# A nanobody against an RT0821/Lpp0805 family surface protein

The starting design was a nanobody (VHH) of 119 residues that lay across the strands and adjoining loops of its target, an RT0821/Lpp0805 family surface protein from Pseudomonadota. All structures and binding outcomes described here were computed, not measured.

Target sequence: DDRDRMLAREAEYEAWERGPPGRPVKWRNPDNGRYGEIVADDYYDRGGQRCRNFYHRFYIDGRPETMRGTACRNPDGTWSQIG

Starting design: QVQLVESGGGLVQAGGSLRLSCAASGYTFSSFGMGWYRQAPGKERELVAGIVLEFDKTYYADSVKGRFTISRDNAKNTVYLQMNSLKPEDTAVYYCAASGDPDSYDDYWGQGTQVTVSS

Here is the predicted structure of the unmutated complex.
Amino acid sequence: DDRDRMLAREAEYEAWERGPPGRPVKWRNPDNGRYGEIVADDYYDRGGQRCRNFYHRFYIDGRPETMRGTACRNPDGTWSQIG
Amino acid sequence: QVQLVESGGGLVQAGGSLRLSCAASGYTFSSFGMGWYRQAPGKERELVAGIVLEFDKTYYADSVKGRFTISRDNAKNTVYLQMNSLKPEDTAVYYCAASGDPDSYDDYWGQGTQVTVSS
Repeated sequence: DDRDRMLAREAEYEAWERGPPGRPVKWRNPDNGRYGEIVADDYYDRGGQRCRNFYHRFYIDGRPETMRGTACRNPDGTWSQIG
Repeated sequence: QVQLVESGGGLVQAGGSLRLSCAASGYTFSSFGMGWYRQAPGKERELVAGIVLEFDKTYYADSVKGRFTISRDNAKNTVYLQMNSLKPEDTAVYYCAASGDPDSYDDYWGQGTQVTVSS
């Protein structure tokens, strides 16, 4: 669902940029009730960029799916997922 | 059907210790995270300590690092917060919270337990 992807991406950016380590950031699609959460780990340095490992757990028909990744903050203040 | 029940709060002198407990029913620690939050009068609720199973790590607010320890006992379905070297600034209602339940978007919260630290 395109709305699911938009909401999930917005929550990921919020978690990366402002989420305290270990604190879930949630999203929910009001059209279908699907939802997820992102938890980001501590910041660390990678080649002069601030990066965070994270997971994104989301639920489809009551089944949990978990994706893990790493996001790094670009010099222009945006974030890129590298893993 | 998920219930979280906090206990262990009370009045304590500065420098003292308290141990909070959060007993959970209808909730399995193996898949989800739990944490302790607190809210002082006129302030927003803040995360104090959390366990994130996906990272196998515990997290602490800067203001409590080195003084508070979160732990769990999976057999009792219970999470603890050991609070040492308490300060008047730690005065708040402490809440246990759980998230990540596949059946509910909303977090689960306990009723809260008051911790008051006197000078």

Residues are numbered sequentially along each chain, without an antibody numbering scheme.

Two binder loops made most of the initial contacts. In CDR2, Val52 and Phe55 rested against target Val39 and Tyr55, Glu54 paired with target Arg68, and Lys57 formed salt bridges with target Asp41 and Asp42. Binder Tyr59 lay against target Pro21, Gly22 and Asp41.

In CDR3, residues 101, 102 and 104 made backbone hydrogen bonds with target Tyr35, as Gly100 did with target Tyr59. Binder Tyr105 lay across target Lys26, Arg28 and Tyr35, and binder Asp107 paired with the same lysine.

## The tip of CDR3

The first trial made the binder mutation Ser104Tyr, and the variant was predicted to keep about the affinity of the starting design. Serine had made a backbone hydrogen bond with target Tyr35, whereas tyrosine found no lasting partner. Binder Tyr59 also lost its packing against target Asp41. Neither loss appeared costly, and the starting sequence remained the working design.

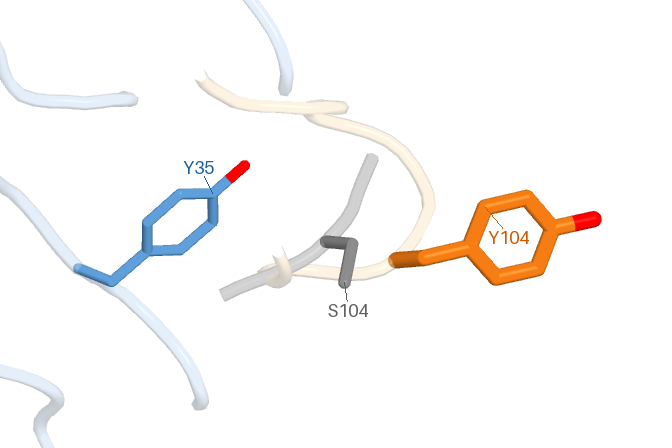
Ser104Tyr is shown with the old side chain in gray, the new one in orange and target Tyr35 in blue. Only one of the repeated predictions is pictured each time, with dashes for its possible hydrogen bonds; the discussion ignores those that don't recur across predictions.

For Pro102Gly, predicted affinity was greatly improved. Glycine kept the backbone hydrogen bond with target Tyr35 but gave up proline's packing against target Tyr59, and the backbone bonds from binder Gly100 and Ser104 also disappeared. These losses did not explain a gain. Proline's ring restricts the backbone, so removing it may have let the loop settle with less strain. The mutation entered the working design.

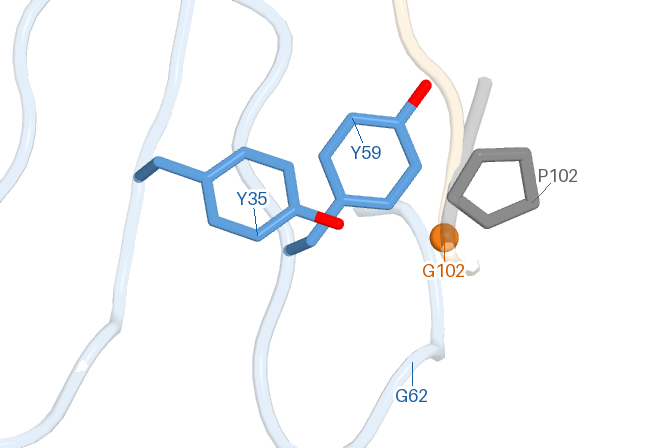
Pro102Gly is shown with target Tyr35, Tyr59 and Gly62.

Under Ser104Glu, modelled binding was worse. Serine by now only grazed target Tyr35, and glutamate restored the backbone hydrogen bond, so the cost presumably lay elsewhere. One possibility was the extra negative charge in a loop that already carried Asp101, Asp106 and Asp107. Serine stayed.

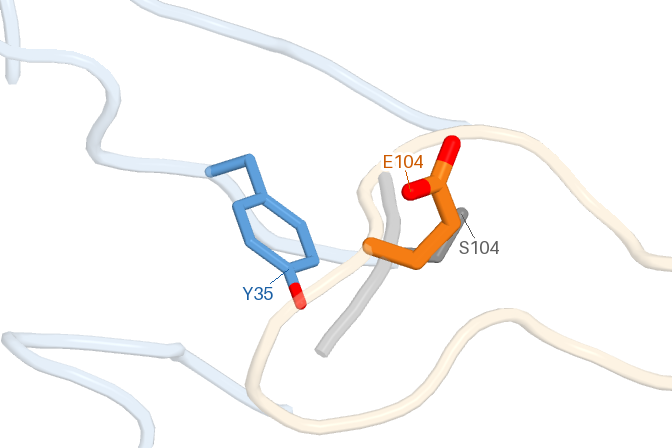
Ser104Glu is shown beside target Tyr35.

The computed consequence of Gly100Met for complex formation was a large loss. Glycine had made only glancing contact with target Lys26 and Tyr59, and the methionine variant could not be placed reliably on the target. With no trustworthy contacts to explain the loss, its cause remained uncertain, and glycine was retained.

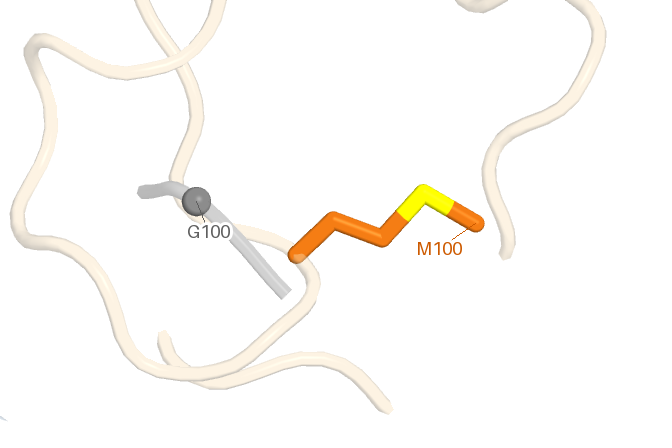
Gly100Met is shown laid onto the earlier design's pose, with no target residue close enough to draw.

## CDR1 and the contacts along the target's strands

The Gly33Ser variant was predicted to gain affinity. This CDR1 glycine had no stable target contact, and serine merely brushed target Pro24, but packing changed elsewhere. Binder Leu47 gained contact with target Gly22, binder Phe55 traded target Val39 for Thr66, and binder Tyr59 reached target Val39. Binder Val52 and Glu54 lost their packing against target Gly22 and Tyr55, respectively. The benefit was therefore probably indirect, through the seating of neighboring residues. Ser33 was carried forward.

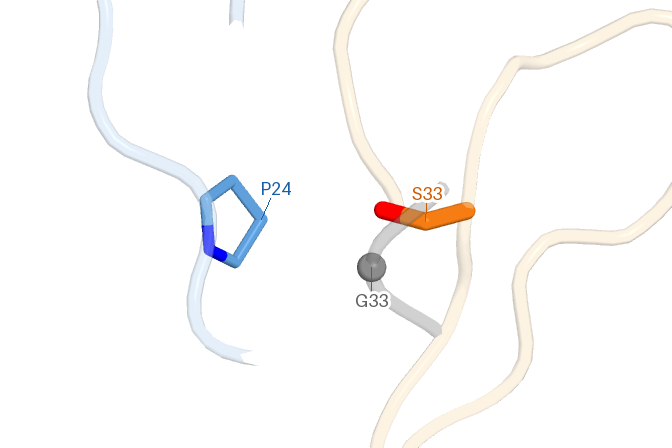
Gly33Ser is shown near target Pro24.

Back in CDR3, Tyr105Val compromised predicted affinity. Valine preserved the backbone hydrogen bond with target Lys26 and still met target Arg28 and Tyr35, but it no longer packed against the lysine. An aromatic ring can lie along the hydrocarbon part of a lysine side chain, and valine was probably too short to cover that surface. Tyrosine was kept.

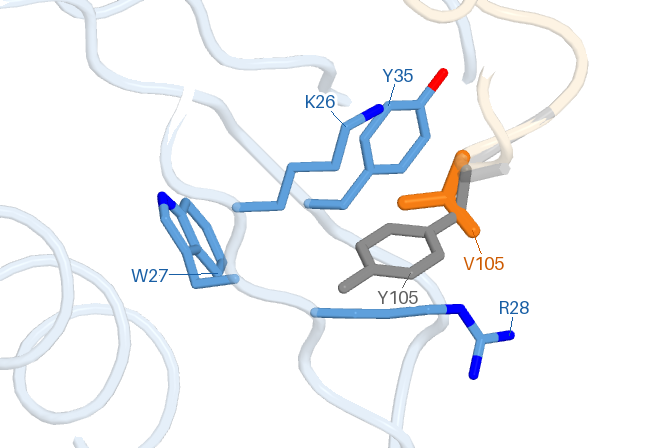
Tyr105Val is shown with target Lys26, Trp27, Arg28 and Tyr35.

Under Gly102Phe, modelled binding was essentially unaffected. The backbone hydrogen bond with target Tyr35 gave way to packing against target Tyr59 and Gly62, apparently an even exchange. Tolerance of so large a residue suggested that the earlier gain here owed more to removing proline than to glycine's small size. The working design kept Gly102.

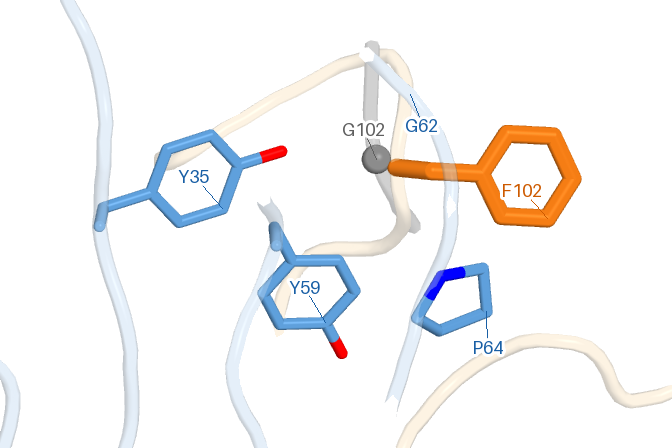
Gly102Phe is shown with target Tyr35, Tyr59, Gly62 and Pro64.

In CDR2, Val52Ile made no appreciable difference to computed complex formation. Valine had rested against target Val39, and isoleucine, one carbon larger, reached target Tyr55 as well. This hydrophobic patch seemed to accommodate either branched side chain without rewarding the extra contact, and valine stayed.

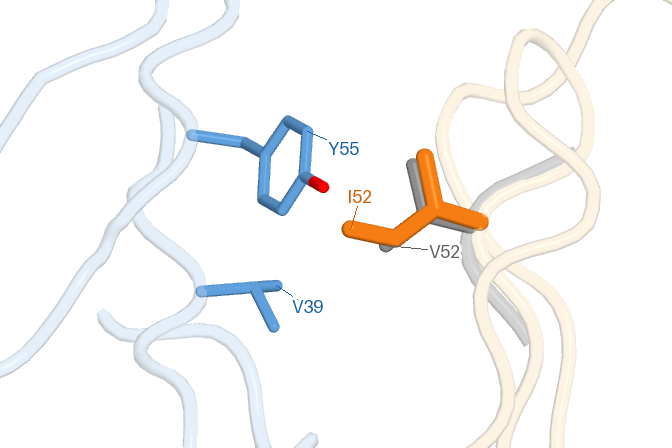
Val52Ile is shown with target Val39 and Tyr55.

## CDR3 beside target Tyr35 and Tyr59

The Ser104Met variant was expected to bind more tightly than the working design. In that design serine again made its backbone hydrogen bond with target Tyr35, and methionine kept it. Nearby, binder Asp101 gained packing against target Tyr59, while binder Gly100 lost its backbone bond to that residue. Methionine added no contact of its own, so its flexible, uncharged side chain may have adjusted the loop in a way that tyrosine and glutamate had not. Met104 joined the working design.

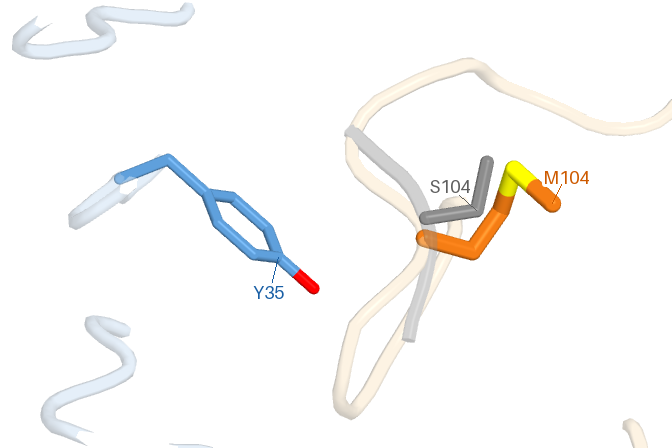
Ser104Met is shown beside target Tyr35.

For Gly102Met, predicted affinity was reduced. Methionine leaned on target Tyr59 and gave up the backbone hydrogen bond with target Tyr35. Binder Gly100 and Asp101 regained backbone bonds with target Tyr59 and Tyr35, respectively, without offsetting the cost. Phenylalanine had also reached target Gly62 and perhaps compensated better, although it was tried before Met104 was present. Glycine remained.

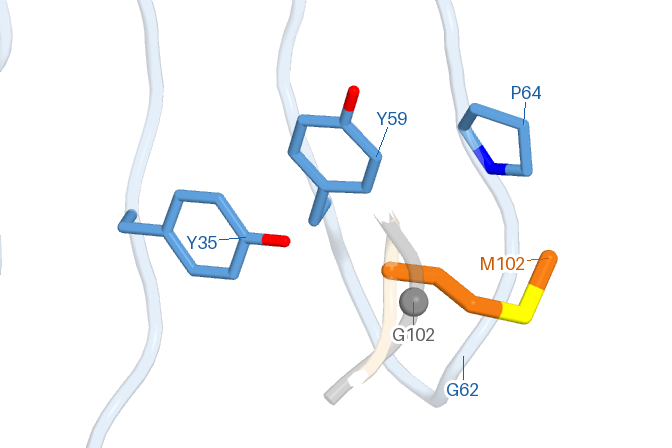
Gly102Met is shown with target Tyr35, Tyr59, Gly62 and Pro64.

When Gly100Met was tried on the updated working design, modelled binding was far worse. Glycine had lightly touched target Tyr35, Glu37 and Tyr59, while methionine held no consistent contact. Binder Asp101 gained a hydrogen bond to target Tyr59, but binder Met104 and Tyr105 lost their backbone bonds to the target, and framework Lys65 lost its salt bridge with target Asp42. The disturbance thus spread well beyond the mutation, which was not kept.

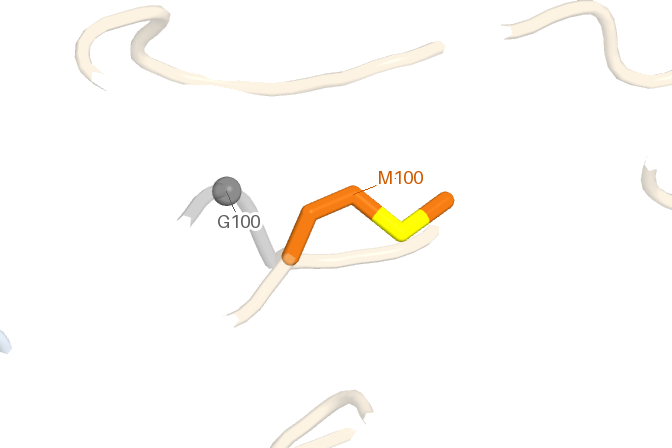
Gly100Met is shown with no target residue near enough to draw.

Gly100Ile brought a large loss in computed complex formation. Isoleucine replaced glycine's light contacts with nothing lasting, and binder Gly102 lost its backbone hydrogen bond with target Tyr35. Together with the methionine trials, this suggested that the loop needed either very little bulk at position 100 or a backbone shape that glycine adopts easily. Gly100 stayed.

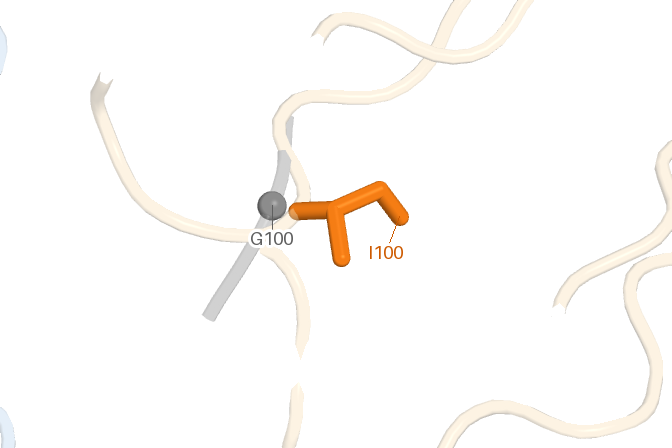
Gly100Ile is shown with no target residue within drawing range.

## Charged and polar positions in CDR2 and CDR3

The Asp106Gln variant was predicted to lose much of its affinity. This CDR3 aspartate had only skimmed target Lys26, and glutamine had no regular partner. The binder shifted, pulling its CDR1 residue Phe32 off target Glu37, Val39 and Tyr55, where it sat in the working design, while CDR2 recovered some of its original packing. Aspartate may have supported the loop's shape or attracted the lysine from a distance, and it was retained.

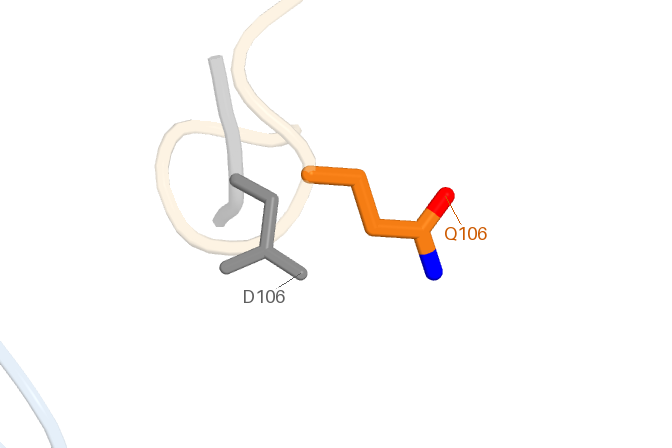
Asp106Gln is shown with the old binder laid onto the new pose and no target residue close enough to draw.

In CDR2, Lys57Ser severely compromised predicted affinity. Lysine had formed a salt bridge with target Asp41 and lain against target Tyr55, whereas serine offered only a hydrogen bond to the aspartate. The pose moved, and binder Phe32 lost the same contacts, although binder Val52 reached target Pro21 and Gly22. Lysine's charge and length probably both mattered, and it stayed.

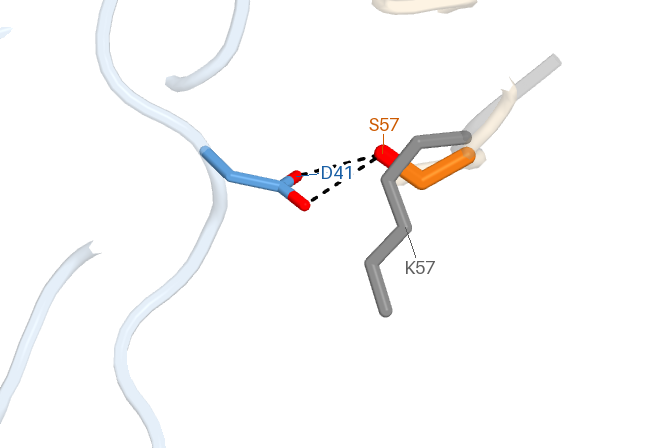
Lys57Ser is shown with target Asp41, the old binder laid onto the new pose.

Under Ser99Arg, near the start of CDR3, modelled binding was far worse. Serine's hydrogen bond with target Glu37 became a salt bridge, which alone might have looked favorable. However, the binder shifted and its Phe32 again left target Glu37, Val39 and Tyr55, a loss that new CDR2 contacts did not appear to repay. Arginine was probably too long to pair with the glutamate in the existing pose, and serine was kept.

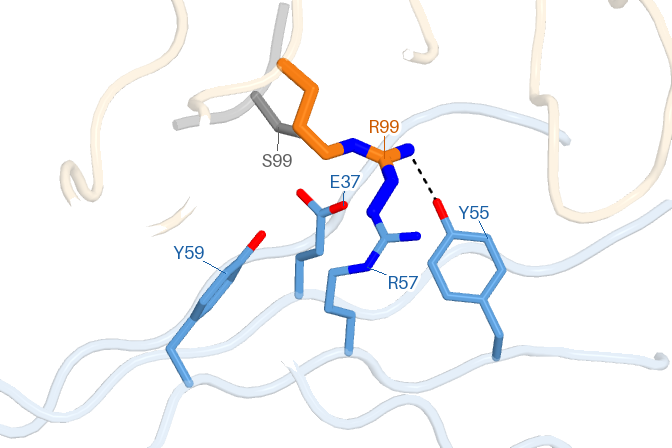
Ser99Arg is shown with target Glu37, Tyr55, Arg57 and Tyr59.

## Packing around target Tyr59 and Tyr55

Asp101Tyr had little consequence for computed complex formation. Both the old and the new CDR3 residue rested against target Tyr59, and the ring found no additional partner. Negative charge therefore seemed dispensable at this position, but the working design kept aspartate.

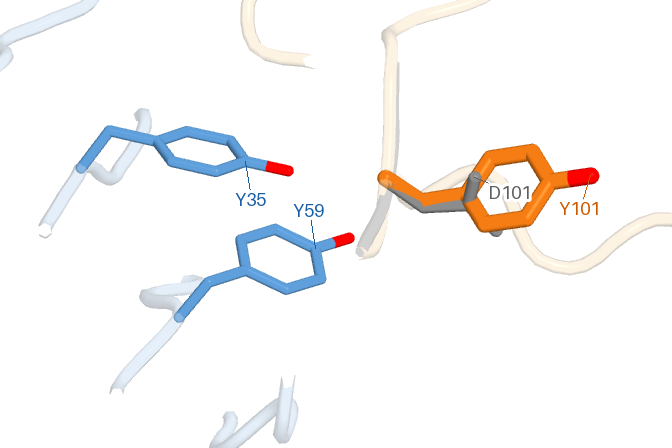
Asp101Tyr is shown with target Tyr35 and Tyr59.

The Phe32Met variant was expected to bind far more weakly. The CDR1 phenylalanine had spanned target Glu37, Val39, Tyr55 and Arg57. Methionine kept all but the tyrosine, and binder Ser33 gained a hydrogen bond to target Glu37. A flexible chain was apparently a poor substitute for a rigid ring meeting another aromatic ring. Phenylalanine stayed.

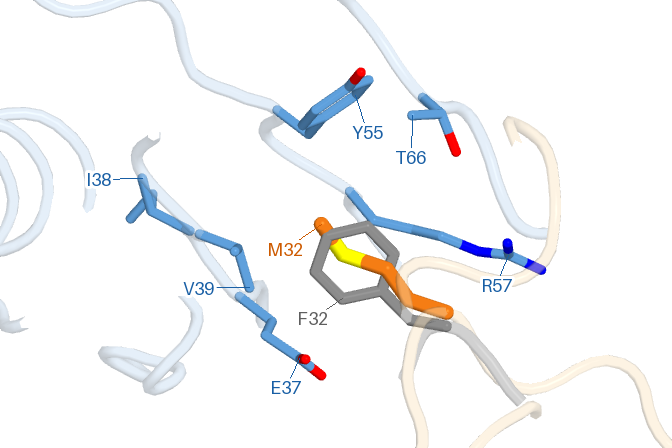
Phe32Met is shown with target Glu37, Ile38, Val39, Tyr55, Arg57 and Thr66.

For Phe55His in CDR2, predicted affinity was lower. Phenylalanine had contacted target Tyr55, Thr66 and Arg68, while histidine held only the tyrosine. The smaller, more polar ring probably covered the nonpolar parts of the threonine and arginine less well, and the mutation was not adopted.

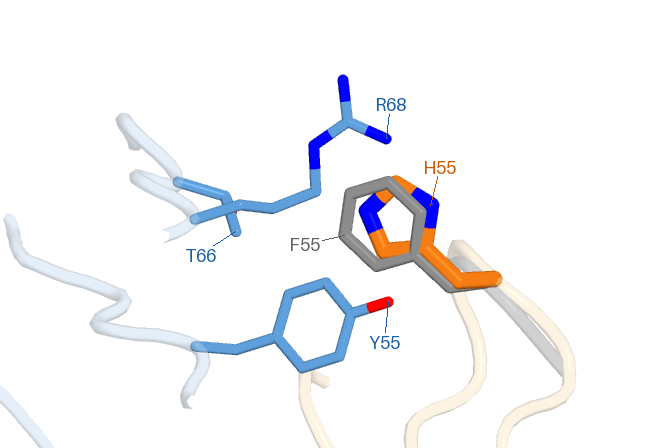
Phe55His is shown with target Tyr55, Thr66 and Arg68.

## The whole interface

The best design overall carried Gly33Ser, Pro102Gly and Ser104Met. It was predicted to bind far better than the starting design, and its interface was modelled with confidence.

Final design: QVQLVESGGGLVQAGGSLRLSCAASGYTFSSFSMGWYRQAPGKERELVAGIVLEFDKTYYADSVKGRFTISRDNAKNTVYLQMNSLKPEDTAVYYCAASGDGDMYDDYWGQGTQVTVSS

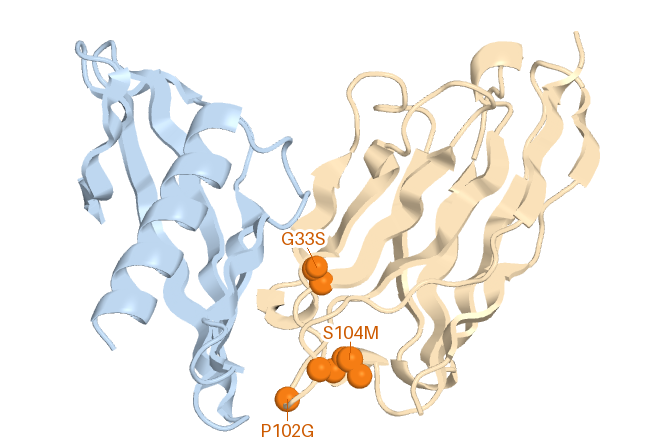
The final complex is shown with the target in pale blue, the binder in pale orange and the side chains that differ from the start as orange spheres.

The predictions favored aromatic side chains spread over the target's strands: binder Phe32 on the patch around target Val39 and Tyr55, binder Phe55 across target Tyr55, Thr66 and Arg68, and binder Tyr105 along target Lys26. They also favored suitably sized partners for the target's acids, with a long, positive Lys57 facing target Asp41 and a small Ser99 facing target Glu37. Binder Tyr59 and the salt bridges from binder Glu54, Lys65 and Asp107 were also part of the final interface, though no trial mutated them.

Among binder positions that seemed to act through loop shape or seating, the predictions favored Ser33, Gly100, Met104 and Asp106, with glycine or phenylalanine at 102. Isoleucine at 52 and tyrosine at 101 were tolerated. The predictions argued against bulk at 99 or 100, proline or methionine at 102, glutamate at 104, removal of the charge at 57 or 106, and smaller replacements for the aromatic residues at 32, 55 and 105.